Engineer: The target is an ANTAR domain-containing protein from Actinomycetota: MTADLHPSTQLRAAAWVPDDDPQRQWDEAIALAAEWIWERSEVEEIRPVLVSNTIESAAGMGHAELDEIVRAGGHATPASRTRYDHCPVLAFVPNERSLHFAMDLARGYSLSVVEGSSFALAEWAASVDAVNLLTGQAQTSQIPDDVRRDLDFAILDGSRNGWTGSDERAQAQRCLAEHIRTGRLTPDQAAAYALTSSSVSDRGAKRLRELLARNR

The starting design is a 68-residue minibinder: MRSPLSSSSPGYVALVLRRALRKIVDPLRRLRSIRRRVKSPDDRRRELYSIRDEIALALRLIAEYAGE

In silico complex, binder last:
Amino acid sequence: MTADLHPSTQLRAAAWVPDDDPQRQWDEAIALAAEWIWERSEVEEIRPVLVSNTIESAAGMGHAELDEIVRAGGHATPASRTRYDHCPVLAFVPNERSLHFAMDLARGYSLSVVEGSSFALAEWAASVDAVNLLTGQAQTSQIPDDVRRDLDFAILDGSRNGWTGSDERAQAQRCLAEHIRTGRLTPDQAAAYALTSSSVSDRGAKRLRELLARNR
Amino acid sequence: MRSPLSSSSPGYVALVLRRALRKIVDPLRRLRSIRRRVKSPDDRRRELYSIRDEIALALRLIAEYAGE
């Protein structure tokens, strides 16, 4: 069991549908992610769960494939009182909080993600070896090595307290602000990358993204 | 003068190495007490993965900067 899991996230397999075409219908992206997670569900012998930011953000939107998952396995959000056992997960248009929640719920199992326009996830996908369901290929990281080292240092320094400390915020700015200004790193890339570390909380990743967004 | 983009001012490298070495010690203390502090097996696994990732990140940074 453990020999087949991603060493950092403990996911058995991961996939995603990037939001790379504004003309693509949600149903098309959802169908790809749902088909993939149903195949994982058969292999892993447990029904999948839908994760979204809120119940309302996915429920009643007319997406039959999401409704099918909800009927079969359930619908969870970070605010849910209902407890689910670890299981295959489809995460629909996640933010920091719901992606973190989805990764924890999917631990030991598989995760598919439908990317939305408000939180770019390519660096998350690269870090977890997610298959791009549009191409069939693994995602490649776009962060240059020197930028990644600076980001790794900022994470090492600030992840435990989630960048609530002024020293840790100042260090992240010293390491990363120039990379943001020159376009070598975006706040989304930093947060999506950071969320793949088990030492980074959803609130920490959100604070990091907000902190870096001020340097635009 | 050394360019900011050349990642390697001697002061910066020294800072990274000092902080990385300290971050190895703190996770090991948490590991020694985990059975007493954390009762749920699932919560223990979460904390063990957090500890592992902190140590791995520290070791990666040490390897990258000490190798220059």
């Amino acid at each position: 069991m453990t020999a087949d899991l991603h060493p950092s996230t403990q996911l058995r397999a991961a996939a995603w549908v990037p939001d790379d075409d504004p003309q693509r219908q949600w149903d098309e992206a959802i169908a790809l992610a749902a088909e993939w997670i149903w195949e994982r569900s058969e292999v892993e012998e447990i029904r999948p769960v839908l994760v979204s930011n809120t119940i309302e953000s996915a429920a009643g939107m007319g997406h039959a494939e999401l409704d099918e998952i909800v009927r079969a396995g359930g619908h969870a959000t970070p605010a849910s009182r209902t407890r689910y056992d670890h299981c295959p997960v489809l995460a629909f248009v996640p933010n920091e909080r719901s992606l973190h929640f989805a990764m924890d719920l999917a631990r030991g199992y598989s995760l598919s993600v439908v990317e939305g326009s408000s939180f770019a996830l390519a660096e998350w996908a690269a870090s977890v070896d997610a298959v791009n369901l549009l191409t069939g290929q693994a995602q490649t990281s776009q962060i240059p090595d020197d930028v990644r080292r600076d980001l790794d240092f900022a994470i090492l320094d600030g992840s435990r307290n989630g960048w609530t400390g002024s020293d840790e915020r100042a260090q992240a700015q010293r390491c990363l602000a120039e990379h943001i200004r020159t376009g070598r790193l975006t706040p989304d890339q930093a947060a999506a990358y950071a969320l793949t570390s088990s030492s980074v909380s959803d609130r920490g990743a959100k604070r990091l993204r907000e902190l870096l967004a001020r340097n635009r | 003068m050394r360019s900011p983009l050349s990642s390697s001012s001697p002061g910066y490298v020294a800072l990274v190495l000092r902080r990385a070495l300290r971050k190895i010690v703190d996770p090991l203390r948490r590991l020694r007490s985990i059975r007493r502090r954390v009762k749920s097996p699932d919560d223990r696994r979460r904390e063990l993965y957090s500890i592992r990732d902190e140590i791995a990140l520290a070791l990666r940074l040490i390897a990258e900067y000490a190798g220059e």

How does it sit on the target?

Analyst: Every structure and binding outcome here is a computational estimate, with no measurement behind it. The binder uses two helices. On the first, Y12, L15, V16 and R19 gather around target F153. On the second, L57 and L61 lie against target D152 and L156, while R46 and R60 form salt bridges with target D104 and D152, respectively. Binder R52 and D53 hydrogen-bond to target loops.

Engineer: If you tried D53->M/L61->M, what would you anticipate for binding?

Analyst: A large predicted decline. Binder D53 hydrogen-bonds to target S8 and S198, and L61 rests against target D152, F153 and L156. The variant cannot be placed reliably, so its contacts are unknown and neither substitution can be singled out.

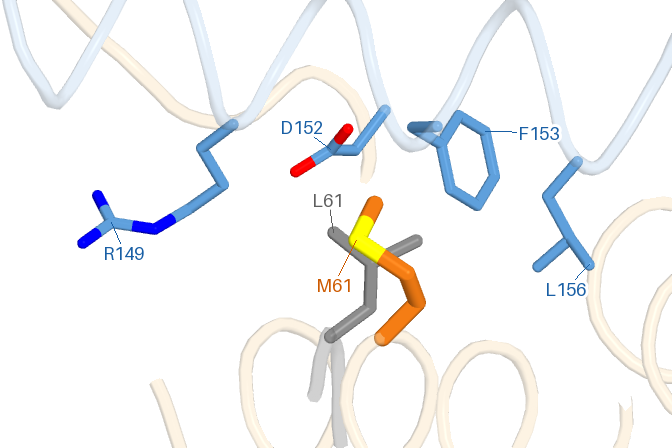
Binder L61->M near target R149, D152, F153 and L156, with the old side chain gray, the new one orange and target residues blue. Only one of the repeated predictions is pictured each time, with dashes for its possible hydrogen bonds; only those that persist from model to model count as bonds in the text.

Engineer: Is V16->I worse at binding than the working design, still our starting sequence?

Analyst: Yes, it is predicted to be far worse. Binder V16 touches target F153, and with isoleucine no dependable binding arrangement emerges. The extra carbon may crowd a tight spot, though that is only an inference.

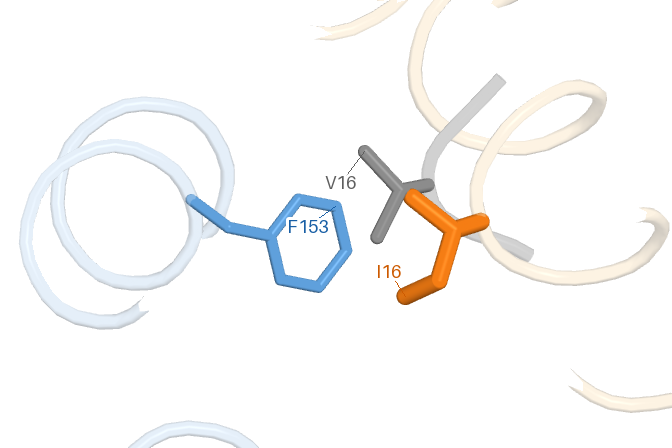
Binder V16->I beside target F153.

Engineer: What is the expected affinity change for R30->H?

Analyst: A large decrease is expected. Binder R30, on the first helix, only grazes target R160, and the variant's position on the target is uncertain. So faint a contact does not explain the loss.

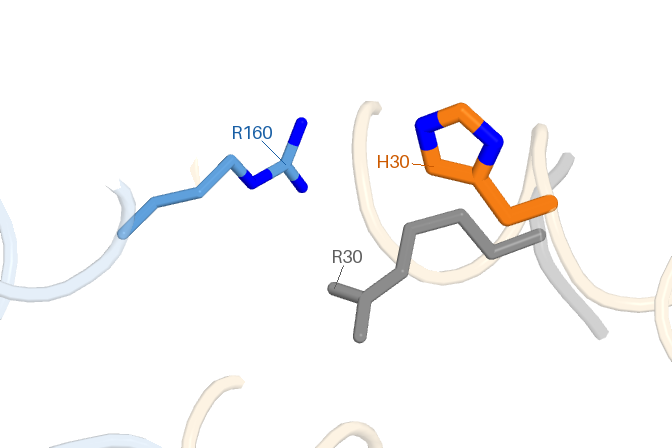
Binder R30->H near target R160, with the variant laid onto the earlier design's pose.

Engineer: Is L5->T/R60->K predicted to strengthen or weaken binding?

Analyst: It is predicted to strengthen it, and both substitutions enter the working design. In a binder loop, L5 brushes target D146, whereas threonine makes no lasting contact. Binder K60 keeps the salt bridge to target D152, though it sits near the positive target R148. These contacts do not reveal which substitution helps.

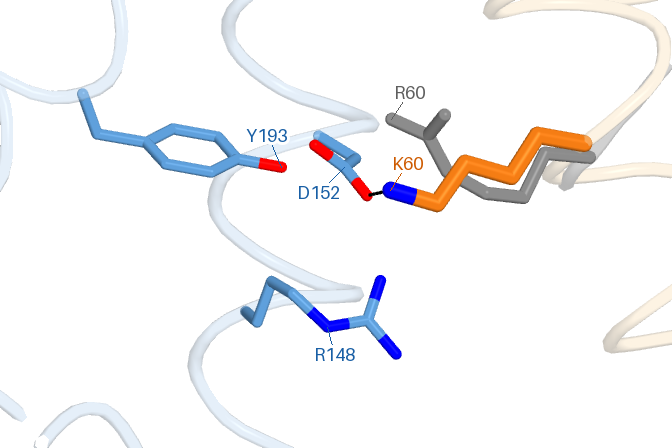
Binder R60->K among target R148, D152 and Y193.

Engineer: Does L15->A enhance binding?

Analyst: No, it reduces predicted binding. Binder L15 leans on target F153, which alanine cannot steadily reach, so the aromatic ring probably loses useful hydrophobic cover. Binder Y12 also loses its contact with target C175, and binder D42 its salt bridge to target R107.

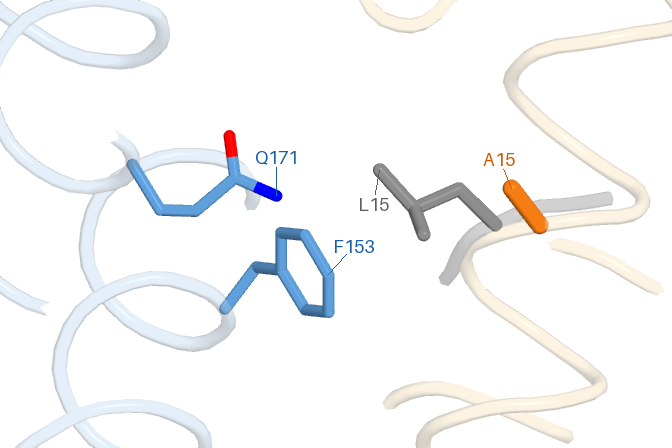
Binder L15->A near target F153 and Q171.

Engineer: Is S50->A an upgrade over the working design?

Analyst: No, it is a predicted sideways move, so S50 stays. On the second helix, serine skims target S198 and S199, while alanine settles against S199. Binder K23 also comes near the like-charged target R160, which may offset any benefit.

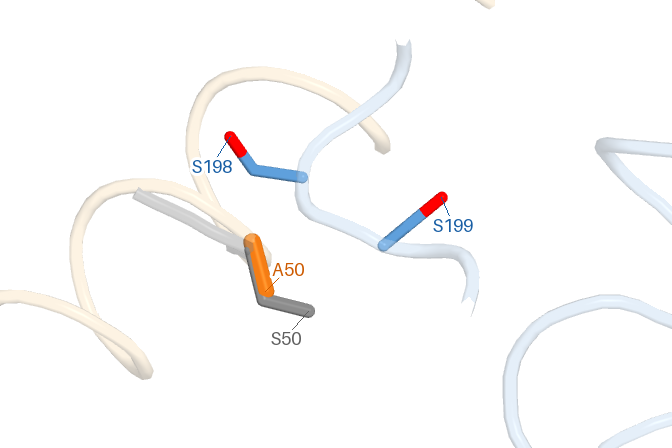
Binder S50->A beside target S198 and S199.

Engineer: What would you anticipate from R19->S/Y49->A?

Analyst: A steep decline in predicted binding. Binder S19 still touches target F153 but lacks arginine's salt bridge to target D157. Binder Y49 lies against target Q10 and R107, whereas alanine merely grazes target S198. Binder D42 and E54 also lose their contacts with target R107 and S199, respectively. Removing the ring is a plausible cause, but this pair does not isolate it.

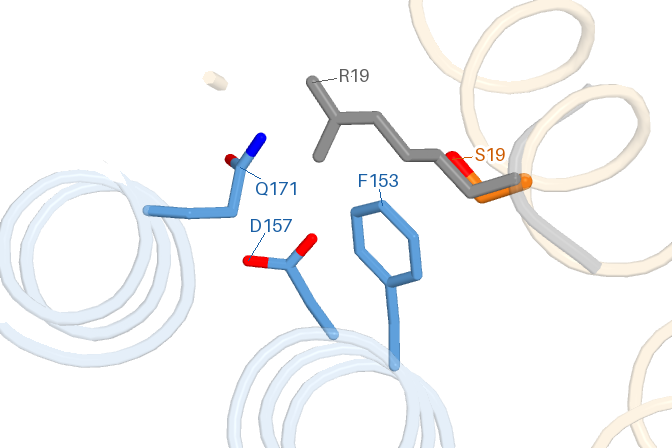
Binder R19->S near target F153, D157 and Q171.

Engineer: Does Y49->F bind worse than the working design?

Analyst: No, it is computed to be equivalent, and tyrosine stays. Phenylalanine rests on the same target residues, Q10 and R107. That suggests the ring does the work at this position and the hydroxyl adds little.

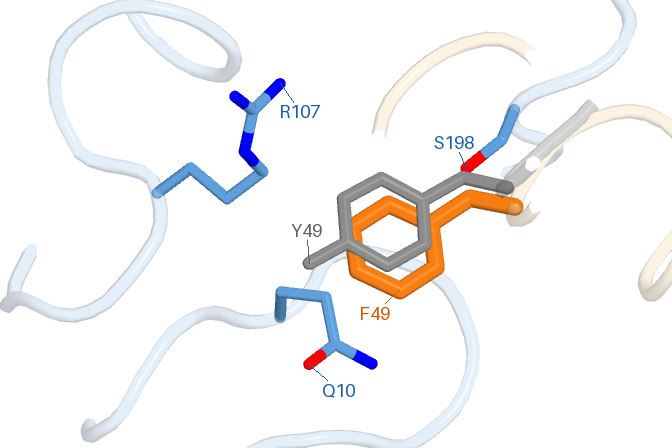
Binder Y49->F near target Q10, R107 and S198.

Engineer: What affinity change is expected for S9->T?

Analyst: None to speak of is predicted, so it is not kept. Neither side chain at this binder loop position holds a contact with the target. Binder K23 approaches the positive target R160, with no evident net cost.

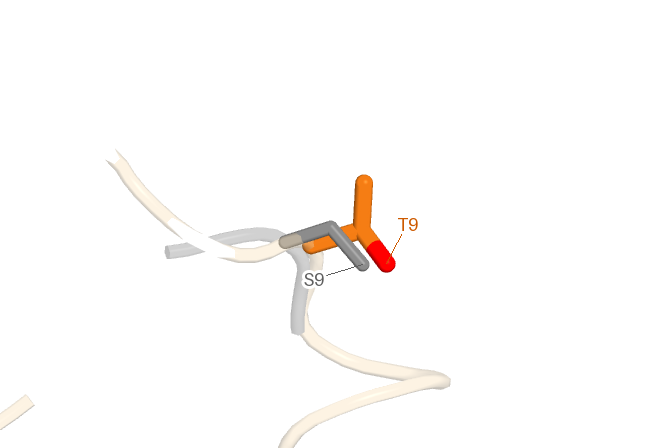
Binder S9->T, with no target residue close enough to draw.

Engineer: Is R19->T predicted to strengthen or weaken binding?

Analyst: The prediction is stronger binding, and T19 joins the working design. Threonine keeps the contact with target F153 and gives up the salt bridge to target D157, while binder A58 now meets target L156. A compact side chain may let the helices settle more snugly. The bridge appears dispensable, although shortening is no guarantee, given how serine fares alongside Y49->A.

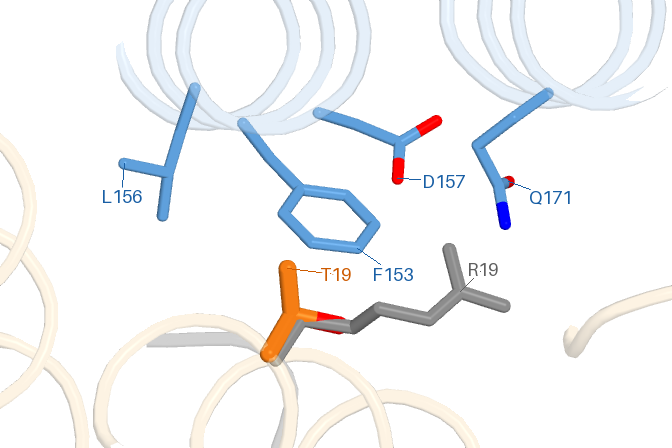
Binder R19->T among target F153, L156, D157 and Q171.

Engineer: Does S7->H/R46->V enhance binding?

Analyst: No, it sharply reduces modelled binding. Binder H7 gains a contact with target D146 that the loop serine lacks. On the second helix, however, R46 lies against target D104 and forms a salt bridge with it, while the short, neutral valine hardly reaches it. Binder D42 also loses its hydrogen bond to target H86, and binder R52 its packing against target S8. The lost charge pair is a likely contributor, though histidine could share the blame.

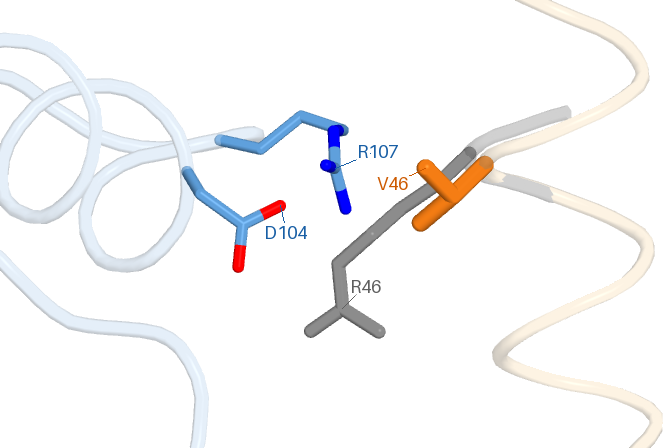
Binder R46->V near target D104 and R107.

Engineer: Is P27->A an upgrade for binding?

Analyst: Yes, it is a predicted upgrade, and A27 is carried forward. Neither residue has a lasting target contact, and the binder loses the hydrogen bond from D42 to target H86 and the packing of E54 against target S199, so contacts do not explain the gain. Position 27 lies within the first helix. Proline lacks the backbone hydrogen that helical bonding needs, so alanine may give a steadier helix.

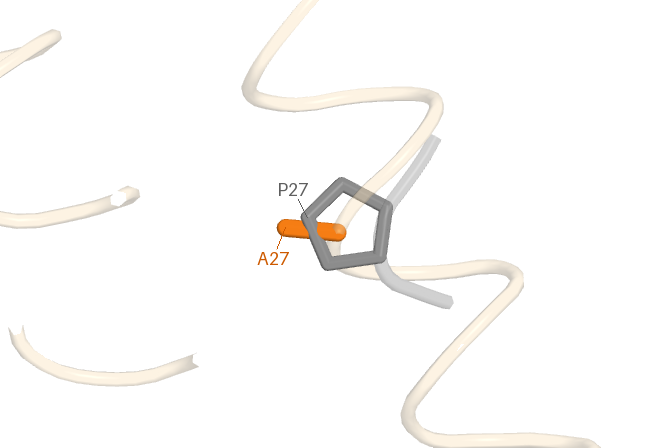
Binder P27->A, with no target residue near enough to show.

Engineer: If you tried D53->N, what outcome would you anticipate?

Analyst: A decline in computed binding. Aspartate hydrogen-bonds to target S8 and to both the side chain and backbone of target S198. Asparagine still bonds to S198 but loses that backbone bond and the packing there, and it shifts to the backbone of S8. Binder R52 loses its own bond to that S8 backbone, binder R46 nears the positive target R107, and the backbone of binder Y49 gains a bond to target S198. The rearranged network seems to fit less well.

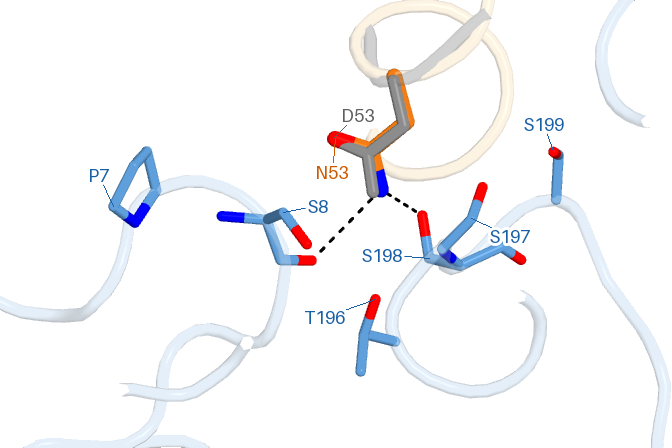
Binder D53->N near target P7, S8 and T196 through S199.

Engineer: Is Y49->Q/Y65->W worse at binding than the working design?

Analyst: Yes, it is predicted to be worse. Binder Q49 trades the ring's packing against target Q10 and R107 for hydrogen bonds with target P7 and S198. Binder W65 rests on target R149 as tyrosine does, and binder R52 loses its bond to the backbone of target S8. Polar bonds may be a poor exchange for the ring, but tryptophan's effect cannot be separated out.

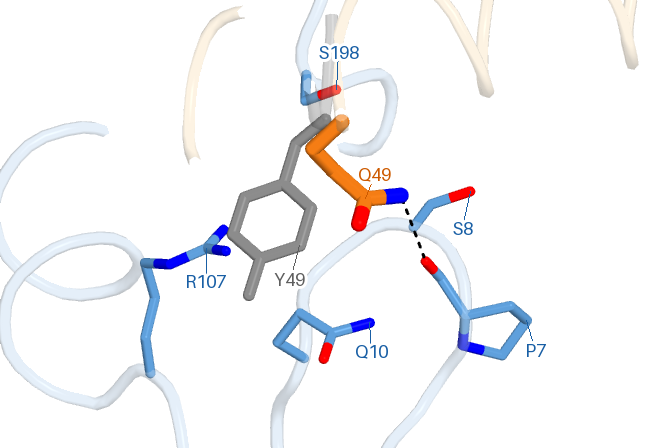
Binder Y49->Q among target P7, S8, Q10, R107 and S198.

Engineer: What is the expected affinity change for S3->G/D53->A?

Analyst: Essentially none is expected, and neither substitution is kept. Binder loop position 3 has no stable target contact either way. Binder A53 gives up aspartate's hydrogen bonds but stays against target S198, and binder R46 gains packing on target D104. Binder R52 again loses its bond to the backbone of target S8, so that loss alone probably does not explain the asparagine result. Unless glycine compensates, a close fit at position 53 may matter more than hydrogen bonding.

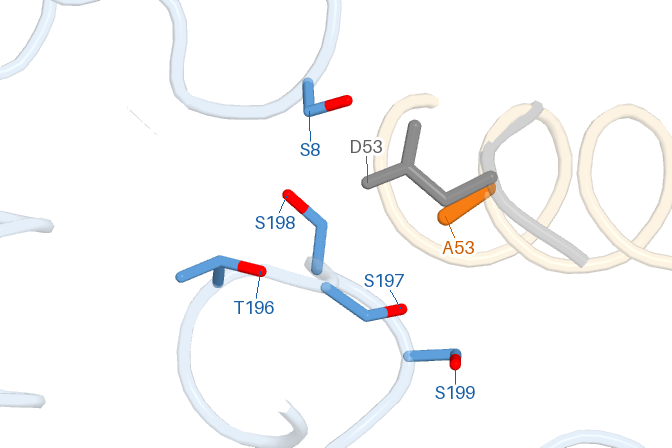
Binder D53->A near target S8 and T196 through S199.

Engineer: Would D53->Q/Y65->E strengthen or weaken binding?

Analyst: It is predicted to weaken it greatly. Binder Q53 touches target S8 but loses aspartate's hydrogen bonds and its fit against target S198. Binder E65 fails to hold tyrosine's contact with target R149, despite their opposite charges. Binder R22 gains a salt bridge to target D157, while binder Y12 parts from target C175 and binder R52 loses its bond to target S8. Either substitution could account for the drop.

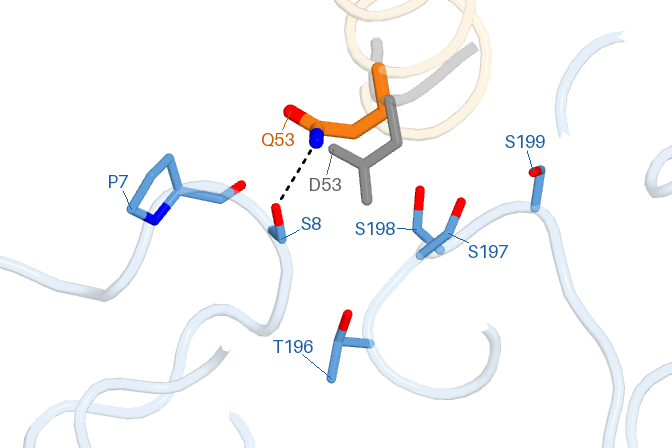
Binder D53->Q near target P7, S8 and T196 through S199.

Engineer: Does E54->Q/L61->Y enhance binding?

Analyst: No, predicted binding falls a long way. Binder E54 only brushes target L156 and R160, whereas L61 nestles among target D152, F153 and L156. Tyrosine may be too bulky there, but with two substitutions and no trustworthy placement of the variant, that remains a guess.

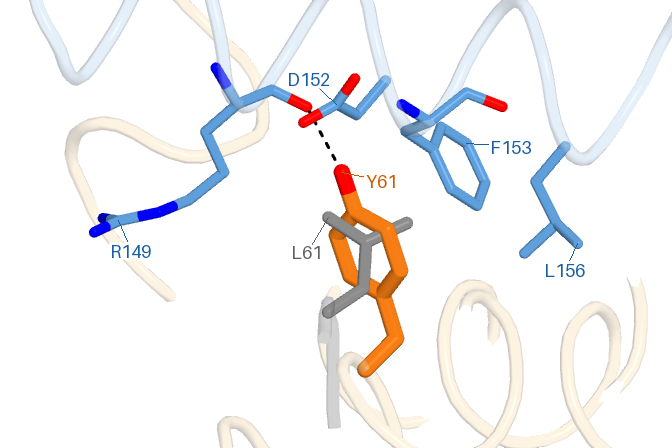
Binder L61->Y near target R149, D152, F153 and L156.

Engineer: Is P4->L an upgrade over the working design?

Analyst: No, predicted binding stays about level, and P4 remains. Neither proline nor leucine engages the target steadily from this binder loop. Binder R46 moves near the like-charged target R107 without an apparent penalty.

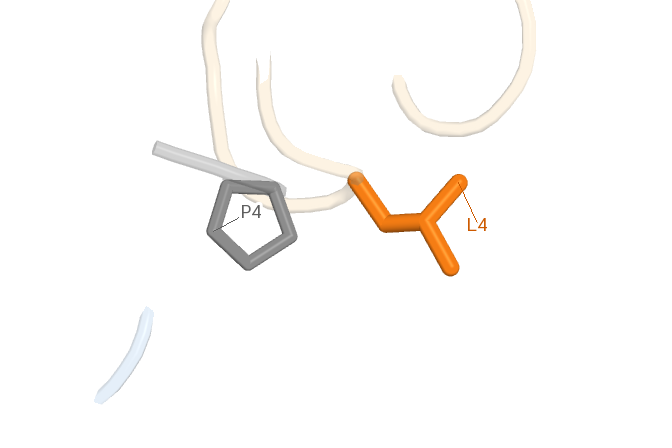
Binder P4->L, with no target residue within drawing range.

Engineer: Which design comes out best overall?

Analyst: The one carrying L5->T/R19->T/P27->A/R60->K, which is predicted to bind far better than the start and has a confidently modelled interface: MRSPTSSSSPGYVALVLRTALRKIVDALRRLRSIRRRVKSPDDRRRELYSIRDEIALALKLIAEYAGE

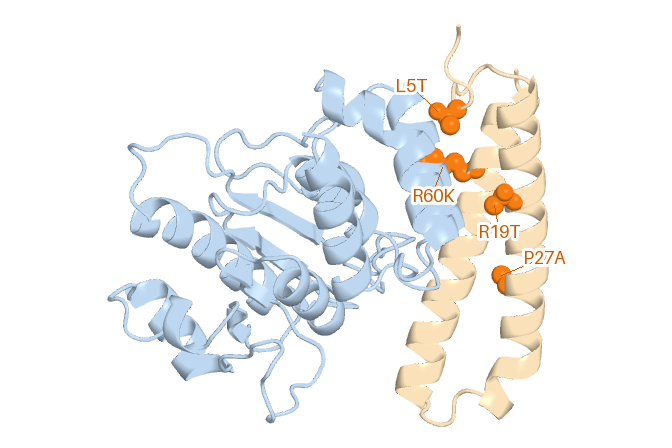
The whole final complex, with the target pale blue, the binder pale orange and side chains that differ from the start as orange spheres.

Engineer: What does this target want from a binder?

Analyst: The predictions favor hydrophobic cover over the target helix bearing F153 and L156, supplied by binder Y12, L15, V16, L57, A58 and L61, with a compact threonine at 19. Around that patch they favor positive binder residues at 46 and 60 facing target D104 and D152, and apparently aromatic rings at 49 and 65 against target R107 and R149. Binder position 53 seems to need a close fit against target S198, from aspartate or possibly alanine, and position 27 does better with alanine than proline.

In the binder, they argue against trimming L15 to alanine, enlarging V16 to isoleucine, or placing histidine at 30 or asparagine at 53. Replacing L61, removing the charge at 46 and losing the ring at 49 or 65 also look risky, although that evidence comes only from paired substitutions.